The target was SpoIIAA, an anti-anti-sigma regulatory factor from the Chlorobium/Pelodictyon group. The site spanned a helix, the loop and strand following it, and residues toward the C-terminal end. The binder was a nanobody, numbered sequentially along its chain rather than by an antibody scheme.

Target sequence: MEFSVDTSAGVRVGVAILPERIDAASCAELQAAAAGWLKQTANLVFDCSGLDFIDSSGLGVLVSTLRKTIEQDGDLKLACLGMKASMLMELTKAKRLFSIHPDAVSAIAAFHGGVRQ

Starting nanobody: EVQLVESGGGLVEAGGSLRLSCVASGLTFSEYNIAWFRQVPGQEREFVSHIDRLFGSTYYADSVKGRFTISRDNAKNAMYLQMNELKPDDTAVYYCAANFERRRSSRDPDAWAFWGQGTQVTVSS

Predicted complex (target, then binder):
Amino acid sequence: MEFSVDTSAGVRVGVAILPERIDAASCAELQAAAAGWLKQTANLVFDCSGLDFIDSSGLGVLVSTLRKTIEQDGDLKLACLGMKASMLMELTKAKRLFSIHPDAVSAIAAFHGGVRQ
Amino acid sequence: EVQLVESGGGLVEAGGSLRLSCVASGLTFSEYNIAWFRQVPGQEREFVSHIDRLFGSTYYADSVKGRFTISRDNAKNAMYLQMNELKPDDTAVYYCAANFERRRSSRDPDAWAFWGQGTQVTVSS
């Protein structure tokens, strides 16, 4: 899982590219990685462009990570959410919890205050 | 149209208590982050307290911790601020605020999209 910190607008935003699959067998790896990322910043973007499958265990890690960002006065935003993941979130009523964006650029921009120069 | 309307402000002696209310129309408080800010003339708005929209967790400025309690009544679409052990330094106009998208620290006034008109709290010594 790649992780980088964007500081282009004076706000530290961590961007993680999610793996192809997050399920009961693999979600512990994401949870551990997210704990490390949260030590660097509470403002996270998860790029879901490569994410092909996620189950309820994986969704649980997304929600727990979101809670931890909120506790540290940040947020977790999702970018490039695929159809399968979107459907799971709709069926479980979890989609309303997340700030969802079409791409990572727009997700990062959503952390900036005011859009005026 | 979103409207946030504060009430419950007034004059109180130091050590006293007040309860502020904020009633919303045009948005549902249970779906939004909600907060109280305060402002002394000539100064920027100062964070007081907030409830996050996701988990209902409460947060307080250090200066009010242990004395103020934020709460929400979803049935009435209302938010409250119980202010105990009031000090002259608590004198300010108190504003309720709401947002959905977290852009910056919740303690930054620029993070909040909707604001009430404010209610004056004056604490005499």

All structures and outcomes were computed, and none was confirmed by experiment. Each mutant was built on and compared with the working design, the best one so far.

## Mutant 1

Replacing Tyr59 with Asn in CDR2 and Arg107 with His in CDR3 left the ranking about the same. Position 59 had grazed target Ile70 and Glu71 and now reached only Glu71, while position 107 still brushed target Asp73. The pose shifted, separating binder Leu54 from target Leu66 and binder Glu101 from target Asp75 and Lys77. Neither replacement was kept.

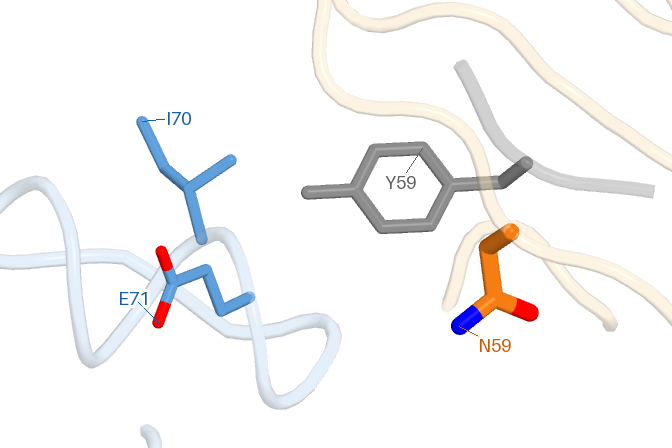
Tyr59 to Asn near target Ile70 and Glu71, with the old side chain gray, the new one orange and target residues blue. The close-ups each come from a single predicted structure, whose polar contacts are dashed; the discussion ignores those that don't recur across predictions.

## Mutant 2

Ser105 to Asp, in CDR3, ranked worse. The serine had hydrogen-bonded to target Asp73, and the mutant gave no reliable pose. Placing one carboxylate beside another probably turned attraction into repulsion.

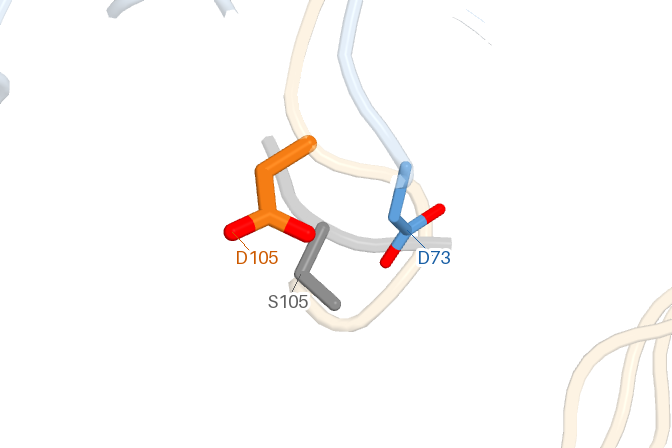
Ser105 to Asp beside target Asp73.

## Mutant 3

Arg53 to Lys, in CDR2, ranked about level and was not kept. The arginine had lightly touched target Arg96 and Leu97, whereas lysine found no lasting partner. The salt bridge from binder Arg102 to target Asp73 also disappeared, so these contacts seemed dispensable.

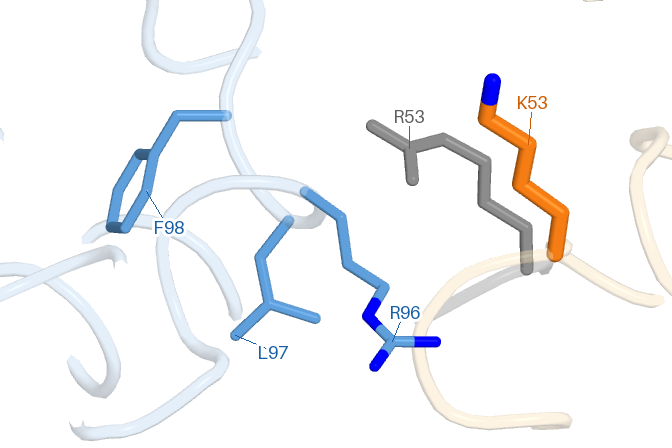
Arg53 to Lys near target Arg96, Leu97 and Phe98.

## Mutant 4

Phe55 to Trp in CDR2, together with Arg102 to Thr in CDR3, ranked far worse. Phe55 had rested against Leu66 and Arg67 of the target helix. Arg102 had lain along target Ile70 and Asp75, with a salt bridge to Asp73 and a backbone hydrogen bond to Lys77. The mutant could not be placed with confidence. A bulkier ring might have crowded the helix, or threonine might have been too short, but the effects could not be separated.

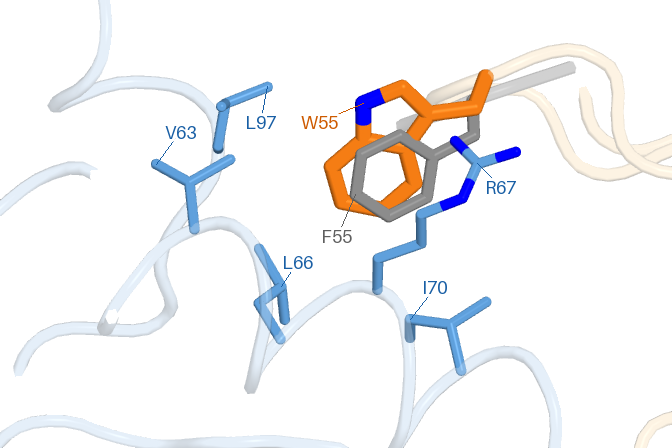
Phe55 to Trp among target Val63, Leu66, Arg67, Ile70 and Leu97.

## Mutant 5

With Phe55 to Leu and Arg104 to Gly in CDR3, the ranking hardly moved. Leu55 lay against target Arg67 and Glu71 instead of Leu66 and Arg67, and binder Leu54 gained contact with Arg67. Position 104 gave up its packing on target Gly113 and only skimmed Val11, Asp73 and Phe111. Leucine apparently could cover the helix without an aromatic ring, at least in this pairing. The working design stayed unchanged.

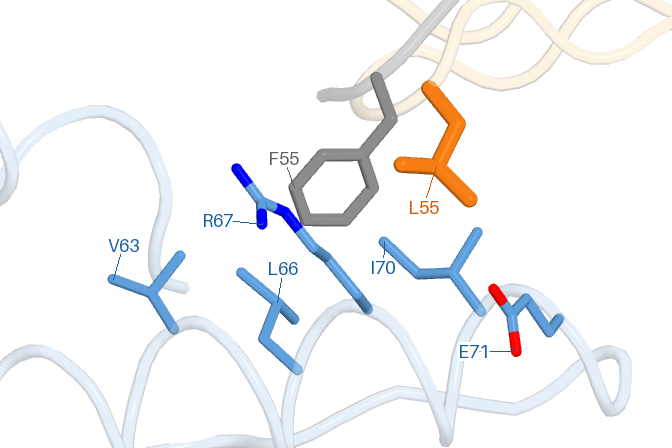
Phe55 to Leu beside target Leu66, Arg67, Ile70 and Glu71.

## Mutant 6

Phe55 to Trp combined with Arg102 to Gln ranked far worse, and no dependable pose emerged. Glutamine is longer than threonine but also lacks the charge that had paired with target Asp73. Since tryptophan was again present, neither position could be blamed alone.

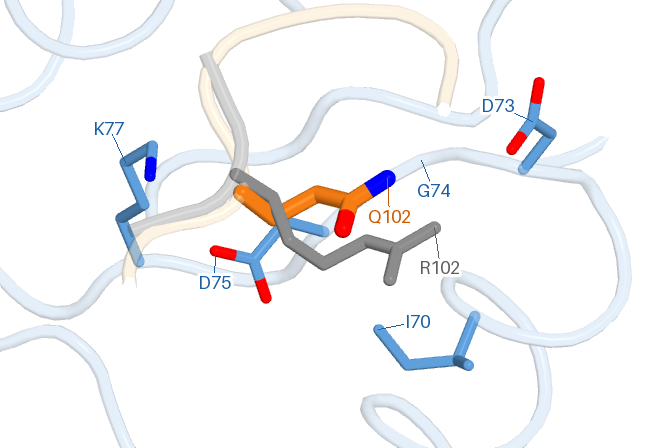
Arg102 to Gln near target Ile70, Asp73, Asp75 and Lys77.

## Mutant 7

Changing Glu101 to Leu in CDR3 gave a worse ranking. The glutamate had formed a salt bridge with target Lys77 and a hydrogen bond with Ser99, despite lying near the like-charged Asp75. Leucine could make neither bond, which may explain why the pose became uncertain.

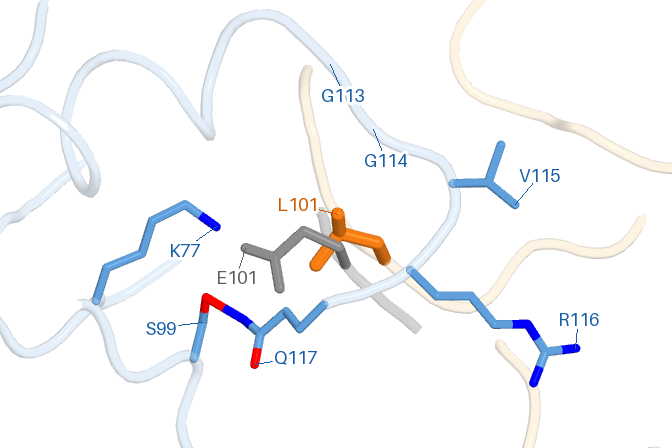
Glu101 to Leu near target Lys77, Ser99 and the Gly113 to Gln117 tail.

## Mutant 8

Phe55 to Ile ranked far worse. A well-defined pose was lost, although isoleucine is hydrophobic like the tolerated leucine. Its branch next to the backbone may have fitted poorly against target Leu66 and Arg67, though leucine had been tried only alongside another replacement.

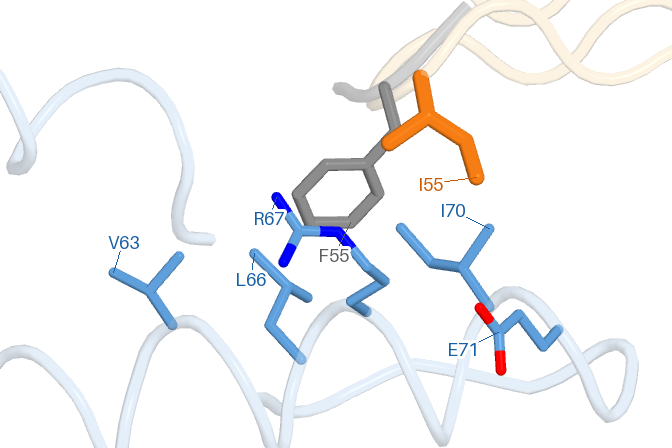
Phe55 to Ile beside target Leu66, Arg67 and Ile70.

## Mutant 9

The Glu101 to Thr mutant ranked far worse and had no trustworthy pose. Threonine is polar, but short and neutral. Together with the leucine result, this suggested that the position needed glutamate's reach and charge near target Lys77 and Ser99.

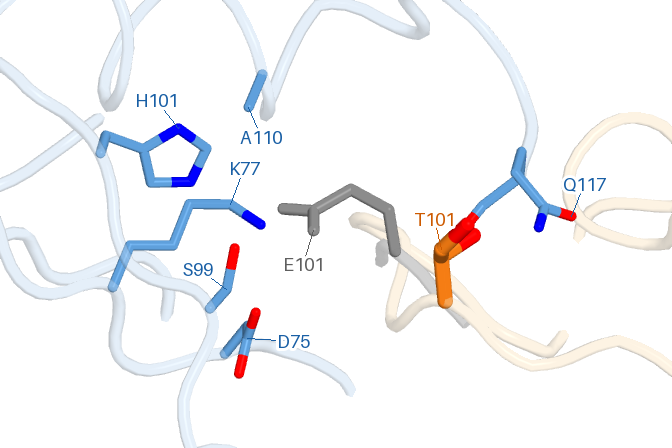
Glu101 to Thr near target Asp75, Lys77, Ser99 and His101.

## Mutant 10

Phe55 to Ser also ranked far worse. The prediction settled on no clear pose, probably because a small polar side chain could not cover target Leu66 and the aliphatic stem of Arg67.

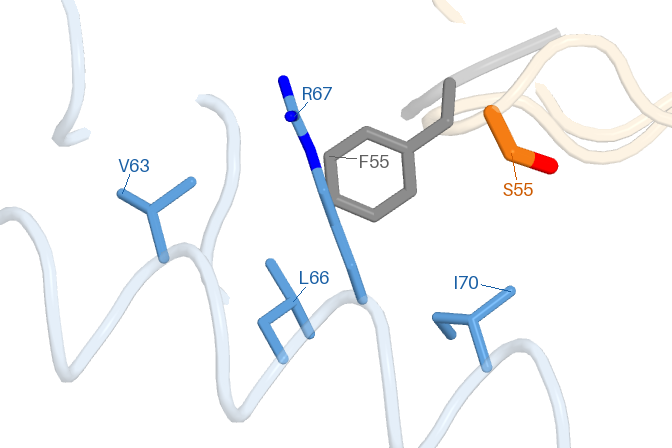
Phe55 to Ser facing target Val63, Leu66, Arg67 and Ile70.

## Mutant 11

Replacing Glu31 with Tyr in CDR1 made the design rank far worse. The mutant could not be docked reliably, yet the glutamate had held no persistent contact with the target. The contacts did not explain this result.

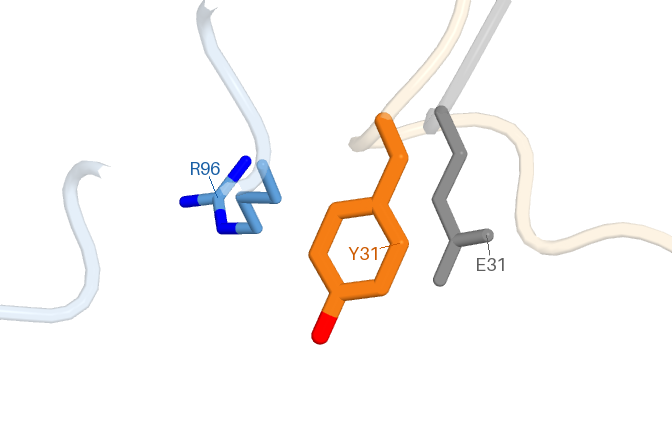
Glu31 to Tyr, shown with target Arg96.

## Mutant 12

Arg103 to Gly, in CDR3, ranked far better and became the working design. The arginine had loosely skirted the target from Ala109 to Gly113, while glycine just brushed Ala110 and Phe111. Binder Arg104 also stopped packing against target Gly113. With no new bond to account for the gain, the likely explanation was relief from crowding or greater backbone freedom in the loop.

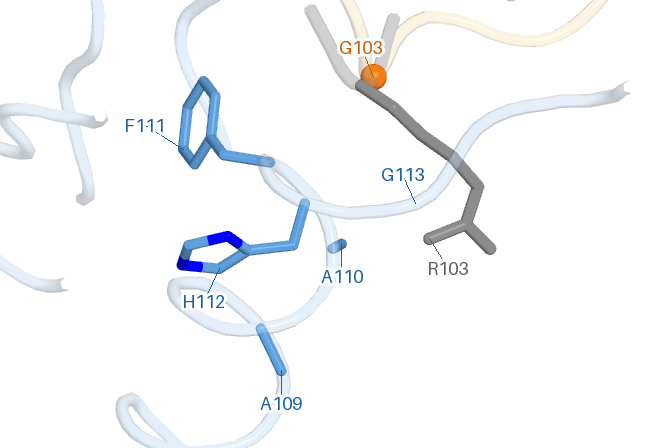
Arg103 to Gly beside target Ala109, Ala110, Phe111, His112 and Gly113.

## Mutant 13

Phe100 to Arg and Ser106 to Thr, both in CDR3, ranked better and were carried forward together. Position 100 had no consistent target contact before or after. Thr106 kept serine's hydrogen bonds to target Asp73, through both backbone and side chain. The contacts therefore did not show why the pair helped, or which replacement mattered.

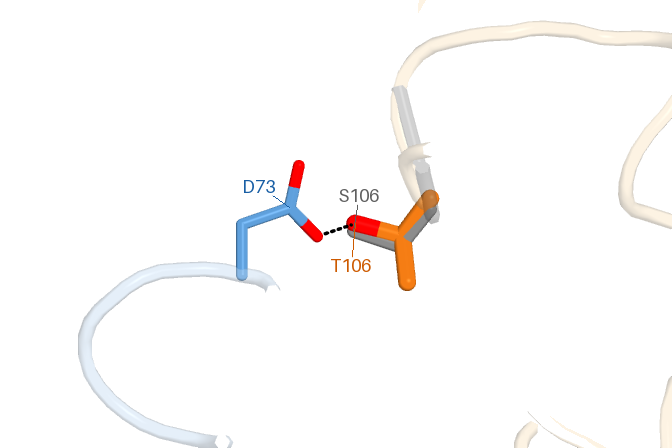
Ser106 to Thr beside target Asp73.

## Mutant 14

Arg53 to Gln ranked far worse. A faint contact with target Arg96 vanished and the pose moved. Binder Arg102 gained a salt bridge to target Asp75 and a hydrogen bond to the Leu97 backbone, but lost its backbone bond to Lys77, and binder Ser105 released Asp73. Since lysine had been tolerated in the starting design, a positive charge at position 53 may have supported the pose indirectly.

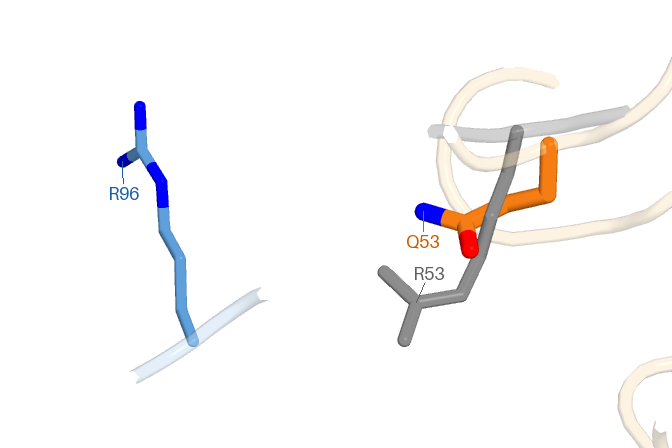
Arg53 to Gln near target Arg96.

## Mutant 15

The ranking was far worse for Gly103 to Leu. Leucine traded light contact with target Ala110 and Phe111 for a glancing one with Gly114. Glycine had now outranked both a charged and a hydrophobic side chain, suggesting that small size or flexibility mattered here.

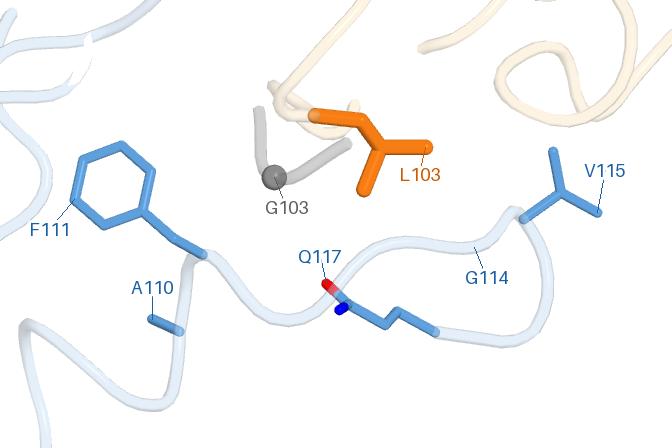
Gly103 to Leu near target Ala110, Phe111, Gly114 and Val115.

## Mutant 16

Arg102 to Tyr, on its own, ranked far worse. Tyrosine still lay against target Ile70 and Asp75, but the backbone hydrogen bond to Lys77 was gone. The pose shifted, and binder Asp52 and Leu54 both left Ile70. Arginine's long, flexible, positive side chain seemed better suited to this spot, where a hydrophobic residue adjoined acidic ones.

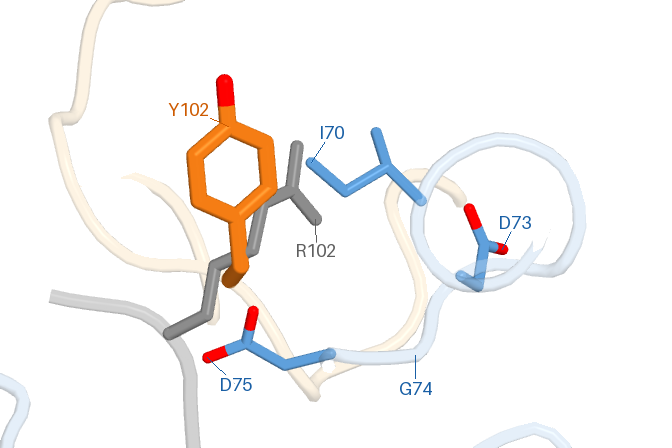
Arg102 to Tyr among target Ile70, Asp73, Gly74 and Asp75.

## Mutant 17

Leu54 to Ile, in CDR2, ranked better and joined the working design. Isoleucine stayed against target Ile70 and Leu97 but gave up Leu66. Binder Glu101 regained its salt bridge to target Lys77 and hydrogen bond to Ser99, which had lapsed along the way, and again sat near Asp75. The altered hydrophobic shape may have seated the nanobody so that these bonds could form.

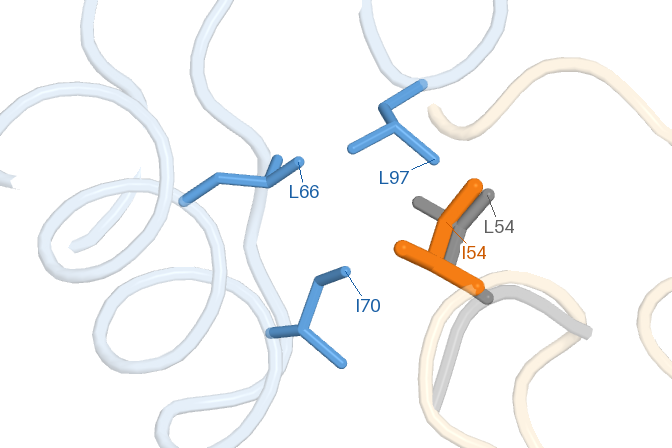
Leu54 to Ile against target Leu66, Ile70 and Leu97.

## Mutant 18

Ser105 to Gly with Ala111 to Trp, both in CDR3, ranked far worse. Glycine lost the hydrogen bond to target Asp73 and retained only a slight touch. Binder Ala111 had grazed target Val115, whereas tryptophan pressed against target Phe111 and Gly113. The lost bond, the added bulk or both could have been responsible.

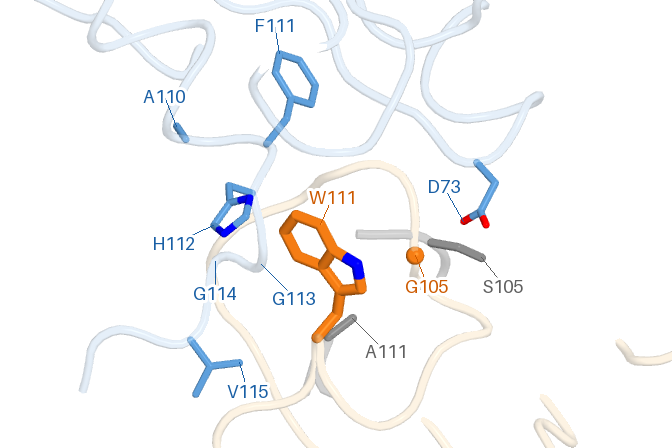
Ala111 to Trp and Ser105 to Gly, with target Asp73, Phe111, Gly113 and Val115.

## The final design

The best design overall was mutant 17, carrying Leu54 to Ile, Phe100 to Arg, Arg103 to Gly and Ser106 to Thr. It ranked far better than the start, and its interface was predicted with confidence.

Final nanobody: EVQLVESGGGLVEAGGSLRLSCVASGLTFSEYNIAWFRQVPGQEREFVSHIDRIFGSTYYADSVKGRFTISRDNAKNAMYLQMNELKPDDTAVYYCAANRERGRSTRDPDAWAFWGQGTQVTVSS

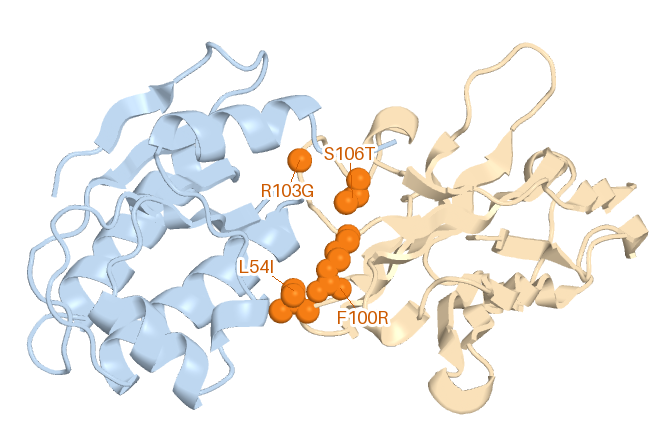
The final complex, with the target pale blue, the binder pale orange and side chains that differ from the start as orange spheres.

## What the predictions favored

On the target's Val63, Leu66, Arg67, Ile70 and Leu97 patch, the predictions favored hydrophobic cover of a particular shape from CDR2. That meant isoleucine at binder position 54 and phenylalanine, or possibly leucine, at 55, with Asp52 also resting on Ile70.

In CDR3, they favored Glu101 to pair with target Lys77 and Ser99, and Arg102 to lie along Ile70 and Asp75 while making a backbone hydrogen bond to Lys77. Target Asp73 was best served by small hydroxyl side chains, Ser105 and Thr106. Glycine at 103 gave the largest gain despite making little contact. Nearby, binder Arg104 hydrogen-bonded to the target His112 backbone and binder Ala113 packed against Val115, although the arginine had appeared replaceable in the starting design.

The predictions argued against an acid at binder position 105, a large side chain at 103, tyrosine at 102, leucine or threonine at 101, and isoleucine or serine at 55. Glutamine at 53 and tyrosine at 31 were also best avoided, even though those positions had little or no direct contact with the target.